# A nanobody against a formylmethanofuran dehydrogenase subunit E domain protein

Target sequence: MSYLTFEDAVRFHGHIGPYLAIGYRAGTLARNVLKPRDIYDMYAEIHVPLKRPYTCIADGVQCSTSCTLGKLNIKLIDSNELSISFFCKSSNRKLVLRVKEFIIDEISRIGNLEKAAKYIMSLSPDELFDIANYLAST

Starting nanobody (VHH): DVQLQESGGGLVQAGGSLRLSCAASGSTLSDYVVGWWRQAPGKEREFVARIVDENDTDLADSVKGRFTISIDSAENTLALQMNRLKPEDTAVYYCFAVTFRIYWGQGTQVTVSS

Modelled complex:
Amino acid sequence: MSYLTFEDAVRFHGHIGPYLAIGYRAGTLARNVLKPRDIYDMYAEIHVPLKRPYTCIADGVQCSTSCTLGKLNIKLIDSNELSISFFCKSSNRKLVLRVKEFIIDEISRIGNLEKAAKYIMSLSPDELFDIANYLAST
Amino acid sequence: DVQLQESGGGLVQAGGSLRLSCAASGSTLSDYVVGWWRQAPGKEREFVARIVDENDTDLADSVKGRFTISIDSAENTLALQMNRLKPEDTAVYYCFAVTFRIYWGQGTQVTVSS
């Protein structure tokens, strides 16, 4: 099973951007942590203000996870925060990634969208997210 | 595309210094976010330092105050000045450059003896 690269995600999205990169990094981490069995095994919920550029996170998540609008395994939810939740059905596990506040400040300070995206892509997961991983109860 | 070549690694005693260099060809480093990662035997690759912009550098907590990262635009080279080296700094050091892909050098060995 082959997922899209970040270069592919840039072509899909139409340009490089830091929130595209955040979404791509979130989905890549979720794949590596949750290890879904197939492209239907995972859901994504994206909690962001429902406006650009924050909603661009969804394009990144779709490309890195194959959680897509057409498969109905991705959902965009209006929120005051920037967080992405992933749920893996086969393992009943949940991963919650919250974008650290200073990241938003750094994106604004850098200003240039290409440089900000490259910055995001250069971070370790712990620099980018507060990470919570747990077994979901039924 | 960019090609990256590290140099300057070697054996040094604890408390000593080394300067790593990464020469770039094919593209100008200022168009990239650039930096260094390292990998010690049996450990995962870890972040060391990065330059986002000429005046905008990040260093891992473990090397703050000891390492300095810089770019020489005229020479198109990235440098890592490593001072007060410790045995735990022993690793292969990789330079990187990021656009929509990550380009890596081949790595240079740094060994710090007690």

The target is a formylmethanofuran dehydrogenase subunit E domain-containing protein from Thermoproteota, possibly a single domain of it. The site is mostly helical, taking in target F6, E7 and V10 near the N-terminus and E106, R109, I110, K115, K118, Y119, M121, S122 and E127 near the C-terminus. Loops add I16, L123 and S124.

Every structure and every gain or loss in binding described here is computed, and none is measured. Residues are numbered sequentially along each chain, without an antibody numbering scheme. Each candidate is made from, and compared with, the best design so far, called the working design.

## Candidate 1: V98→T

Binder V98, in CDR3, rests against target K118. With threonine in its place, predicted binding is much weaker, and the starting design is kept.

No reliable pose emerges. Threonine has nearly the shape of valine, with a hydroxyl for one methyl, so the added polarity may be costly in this setting, but there are no contacts to confirm it.

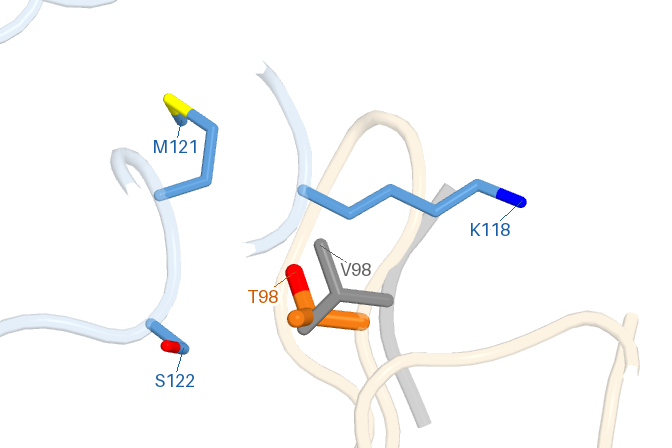
V98→T beside target K118, M121 and S122, with the old side chain gray, the new one orange and target residues blue. The close-ups each come from a single predicted structure, whose polar contacts are dashed; the description keeps to bonds found in a majority of the models.

## Candidate 2: R50→S/F100→H

In CDR2, binder R50 forms a salt bridge with target E127, hydrogen-bonds to the backbone of S122 and lies against S122 and L123. In CDR3, F100 touches target F6, E7 and I16. The candidate comes out far behind in the prediction and is dropped.

Its placement on the target is uncertain. Serine lacks arginine's reach and charge, and histidine is less hydrophobic than phenylalanine, so either change could be responsible.

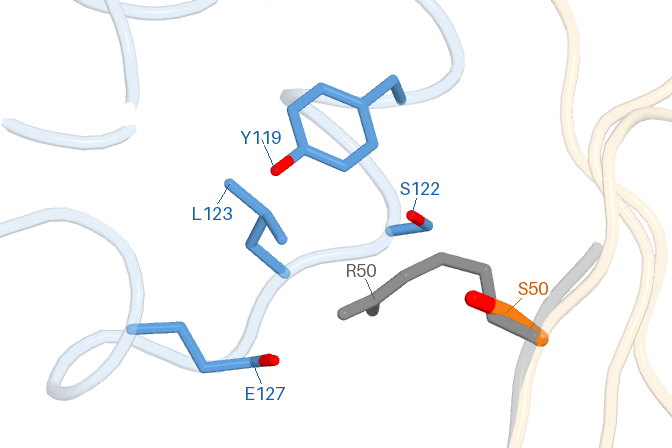
R50→S near target Y119, S122, L123 and E127, with the variant laid onto the earlier pose.

## Candidate 3: T99→A

Binder T99, in CDR3, sits against target K118. Alanine here is favored by the calculation and enters the working design.

A99 only grazes K118, while binder R50 gains contact with target Y119. A smaller side chain may let the nanobody settle more comfortably against the helix.

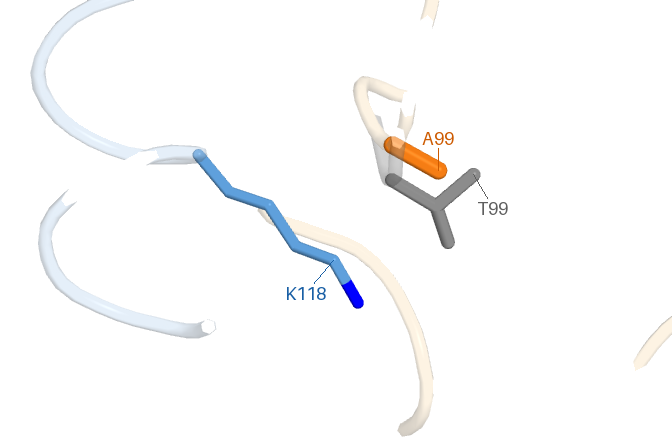
T99→A next to target K118.

## Candidate 4: D58→Q

Binder D58, in CDR2, makes only a glancing contact with target Y119. The change to glutamine is predicted to stabilize the complex, and it is carried forward.

Q58 hydrogen-bonds to target E106. The likely reason is that a longer, neutral amide can donate a hydrogen bond to a carboxylate that aspartate would repel.

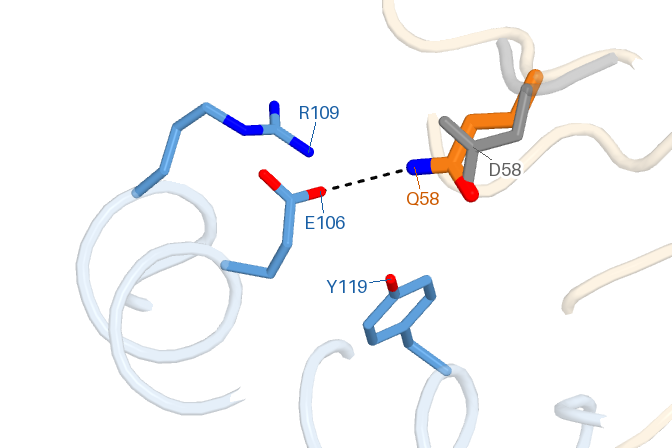
D58→Q with target E106, R109 and Y119.

## Candidate 5: R50→H/F96→R

Binder R50 now lies on target Y119, hydrogen-bonds to the backbone and side chain of S122, and pairs with E127. F96, in CDR3, also touches S122. By the score this candidate is greatly inferior, so the working design stands.

The model finds no convincing arrangement. Histidine is short and mostly uncharged, and an arginine at 96 evidently does not make up for the one removed. It may do harm of its own.

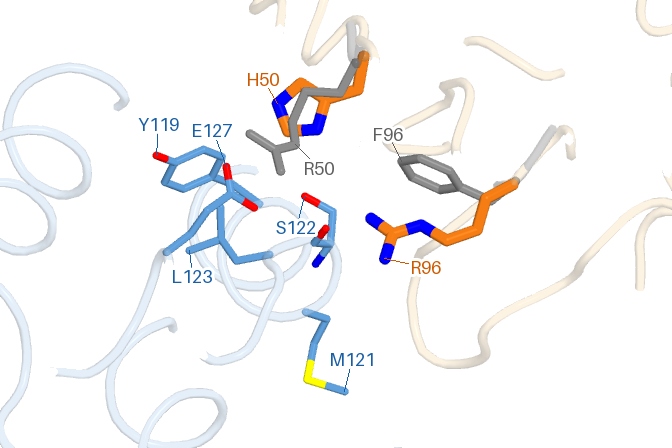
R50→H/F96→R laid onto the earlier pose, near target Y119, M121, S122, L123 and E127.

## Candidate 6: R50→D

This change affects only binder R50, the partner of target Y119, S122 and E127. It is predicted to destabilize the complex severely and is discarded.

No dependable pose remains. Aspartate probably fails to reach the arginine's partners, and it brings negative charge toward E127.

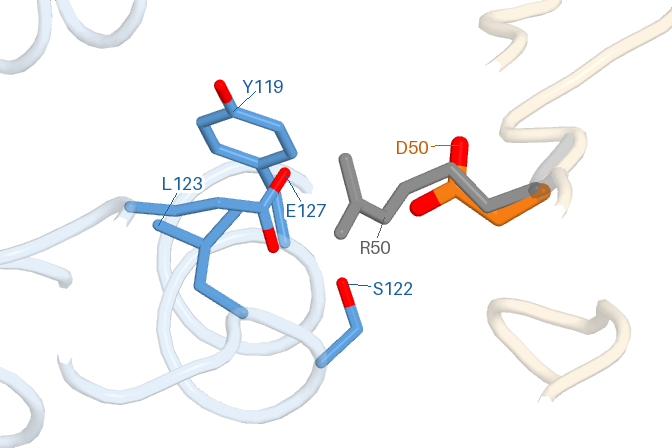
R50→D laid onto the earlier pose, with target Y119, S122, L123 and E127.

## Candidate 7: D56→F/F100→Y

Binder D56, in CDR2, forms a salt bridge with target R109, and F100 lies against target E7 and I16. The pair comes out ahead in the prediction, and both changes join the working design.

F56 spreads over target E106, R109, I110 and Y119, while Y100 keeps the contacts of the phenylalanine. Binder S30 gains a backbone hydrogen bond to target K115, and Q58 now touches and hydrogen-bonds to Y119. Binder V52 loses its contact with K115, and F96 draws back from S122.

A ring covering I110 and the hydrocarbon stems of charged residues may be worth more than the salt bridge, especially as D56 began close to the like-charged E106. Neither change is tested alone, however, so the credit cannot be divided.

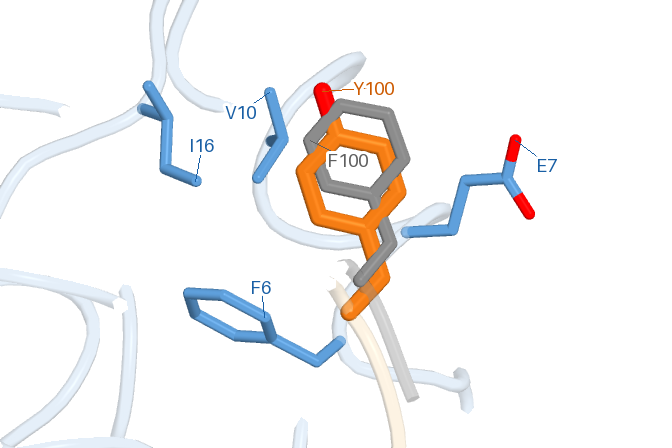
F100→Y among target F6, E7, V10 and I16.

## Candidate 8: V98→T

In the present working design, binder V98 lies against target M121 and S122. With threonine, predicted binding is essentially unchanged, and valine stays.

T98 touches the same residues, and binder A99 moves onto target K118. The contrast with candidate 1 suggests that the cost of a change depends on its surroundings: position 98 has different neighbors now, and the rest of the interface may hold more firmly.

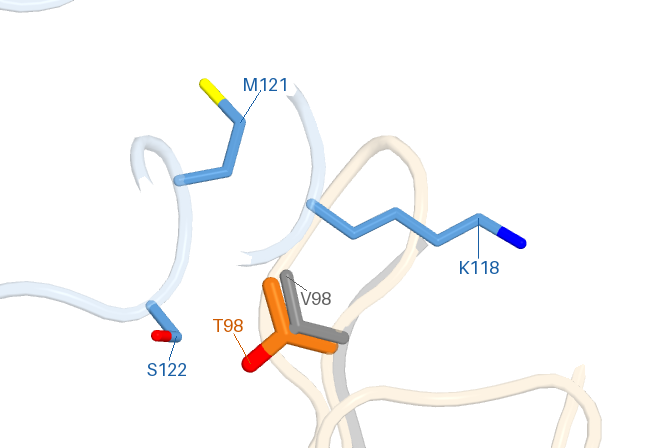
V98→T with target K118, M121 and S122.

## Candidate 9: R50→L

Leucine replaces binder R50, which engages target Y119, S122 and E127. The calculation strongly disfavors it, and arginine is retained.

L50 still lies on Y119, but the hydrogen bonds and salt bridge are gone. Binder V52 regains contact with target K115, while Q58 no longer rests on Y119. Nonpolar contact alone appears a poor substitute for the polar bonds of arginine.

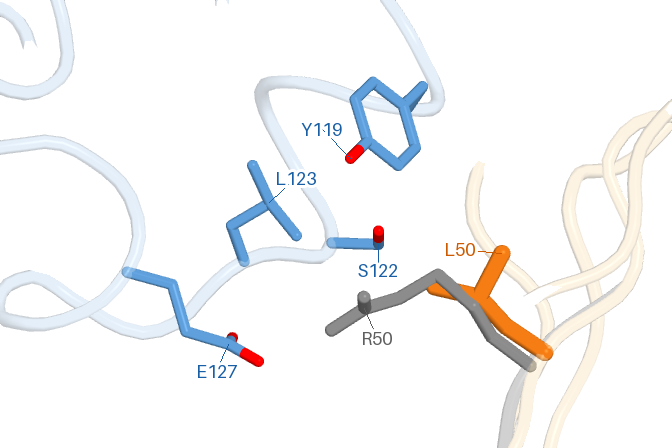
R50→L facing target Y119, S122, L123 and E127.

## Candidate 10: V33→D/F96→E

Binder V33, in CDR1, rests on target K118, and F96 just brushes target S122. Predicted binding is far weaker with the two acids, and neither is kept.

The pose becomes unreliable. Although lysines are nearby, burying carboxylates in place of hydrophobic groups probably costs more than charge attraction repays. The share of each change is unknown.

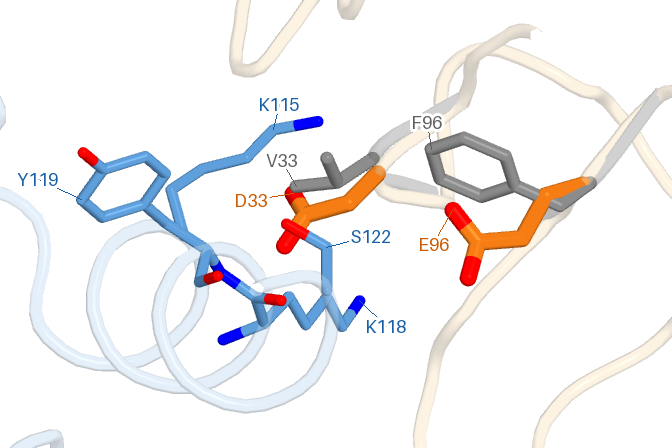
V33→D/F96→E laid onto the earlier pose, near target K115, K118, Y119 and S122.

## Candidate 11: S30→K/A99→L

Binder S30, in CDR1, has a backbone hydrogen bond to target K115, and A99 lightly touches target K118 and M121. This candidate falls behind in the prediction and is set aside.

K30 has no persistent contact, and L99 presses on K118. Binder R50 adds contact with target S122 and L123, and binder D53 forms a salt bridge with K115, yet these gains do not compensate. Leucine may crowd the helix, or the new lysine may be repelled by the target's lysines.

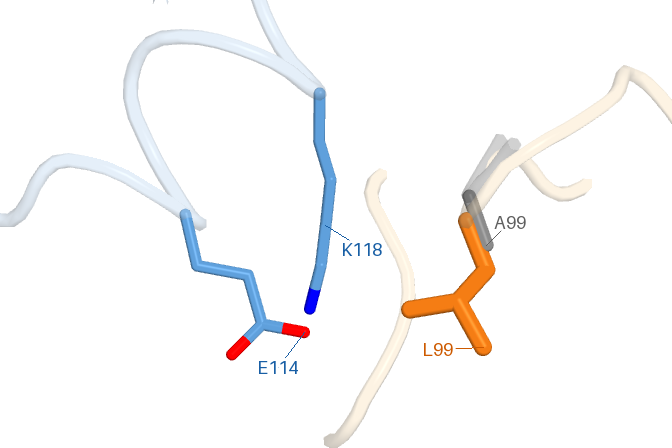
A99→L near target E114 and K118.

## Candidate 12: R50→A

Alanine trims binder R50, with its links to target Y119, S122 and E127, to a methyl group. The result is far inferior by the score and is not adopted.

No trustworthy pose is found. Since alanine adds neither bulk nor charge, the loss of the arginine itself is the likely cause.

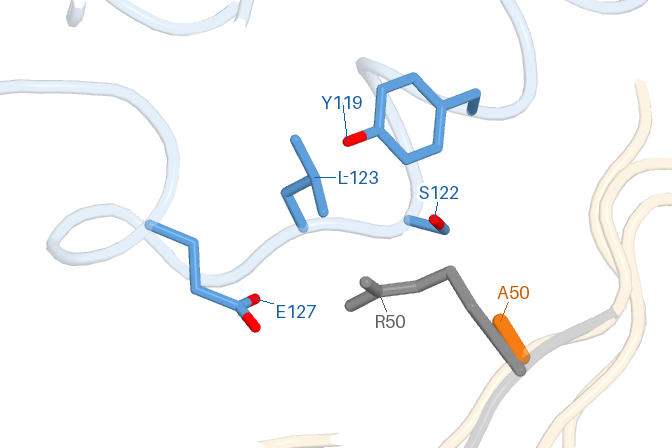
R50→A with target Y119, S122, L123 and E127.

## Candidate 13: S30→D

Binder S30, hydrogen-bonded through the backbone to target K115, becomes aspartate. The prediction is about level, and serine remains.

D30 makes no lasting contact with the target. That hydrogen bond thus seems dispensable, and its loss is unlikely to explain candidate 11 by itself.

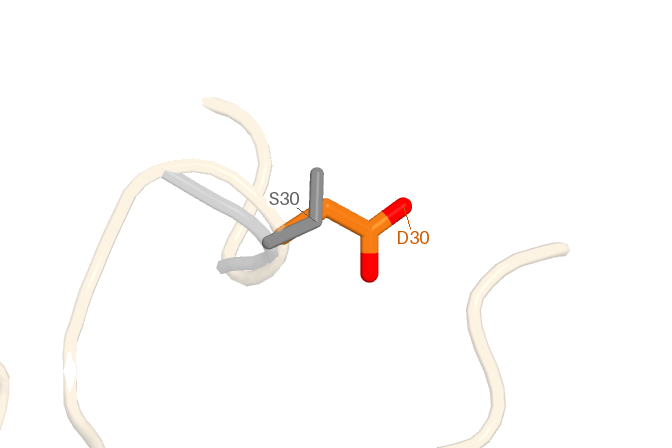
S30→D, with no target residue close enough to be drawn.

## Candidate 14: D53→T/V98→T/I102→T

Binder D53, in CDR2, has no regular target contact. In CDR3, V98 lies on target M121 and S122, and I102 skims M121. Predicted binding is stronger, and all three threonines pass into the working design.

T53 rests against target K115, while T98 and T102 keep their predecessors' contacts. Binder V33 gains contact with target S122, V52 with K115, and A99 with K118. V98→T alone was neutral in candidate 8, so the gain probably involves the other changes or their combination. The new contact of T53 is suggestive, but it is not isolated.

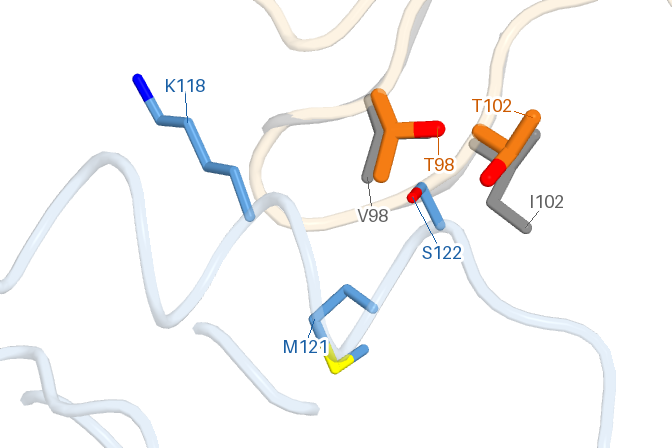
V98→T/I102→T near target K118, M121 and S122.

## Candidate 15: Y32→D

Binder Y32, in CDR1, makes a backbone hydrogen bond to target K115. The calculation shows no real preference for aspartate, so tyrosine is kept.

D32 preserves that bond and adds a salt bridge to target K118, but binder V52 loses contact with K115, and A99 with K118. These effects may cancel, and an exposed salt bridge is often worth little.

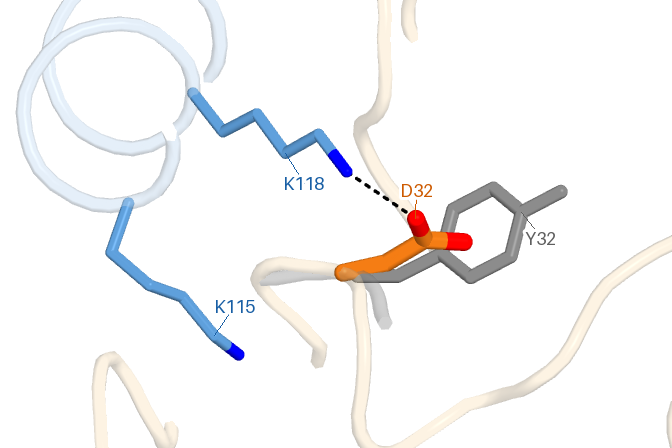
Y32→D beside target K115 and K118.

## The final design

The best design overall is candidate 14, which carries D53→T/D56→F/D58→Q/V98→T/T99→A/F100→Y/I102→T. It comes out far ahead of the starting nanobody in the prediction, and its interface is modelled with confidence.

Final sequence: DVQLQESGGGLVQAGGSLRLSCAASGSTLSDYVVGWWRQAPGKEREFVARIVTENFTQLADSVKGRFTISIDSAENTLALQMNRLKPEDTAVYYCFATAYRTYWGQGTQVTVSS

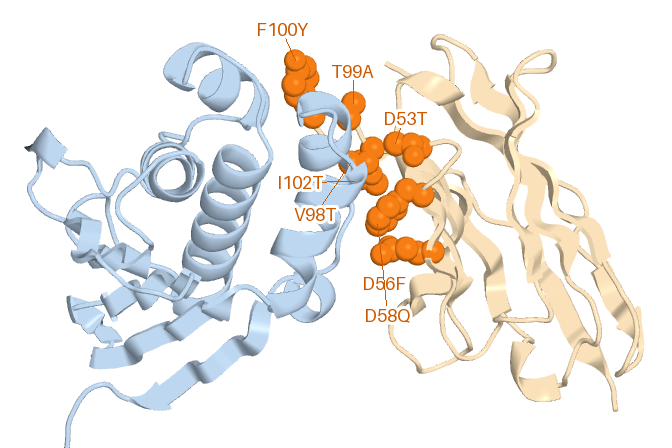
The final complex, with the target pale blue, the binder pale orange and the side chains that differ from the start as orange spheres.

## What the predictions favor at this site

Above all, the predictions favor arginine at binder position 50, where it lies on target Y119, hydrogen-bonds to S122 and pairs with E127. Every candidate lacking it falls far behind, whether the replacement is small, nonpolar, acidic or a histidine.

Around target E106, R109, I110 and Y119, the favored design has uncharged side chains in place of aspartates: an amide at binder 58 for hydrogen bonding and an aromatic ring at 56, though the ring is tested only together with Y100. That tyrosine covers target F6, E7 and I16, while framework W37 rests on target S124.

Target K115 and K118 are held by backbone hydrogen bonds from binder residues 30 to 32 and by compact side chains at 33, 52, 53 and 99. Alanine is preferred to threonine at 99. Position 98 accepts valine or threonine against target M121 and S122, but threonine is tolerated only in the improved interface.

Besides replacing R50, the calculations argue against acids at 33 and 96 together, and against lysine at 30 combined with leucine at 99. An acid at 30 or 32 brings no predicted gain, so matching the charge of the target's lysines is not enough by itself.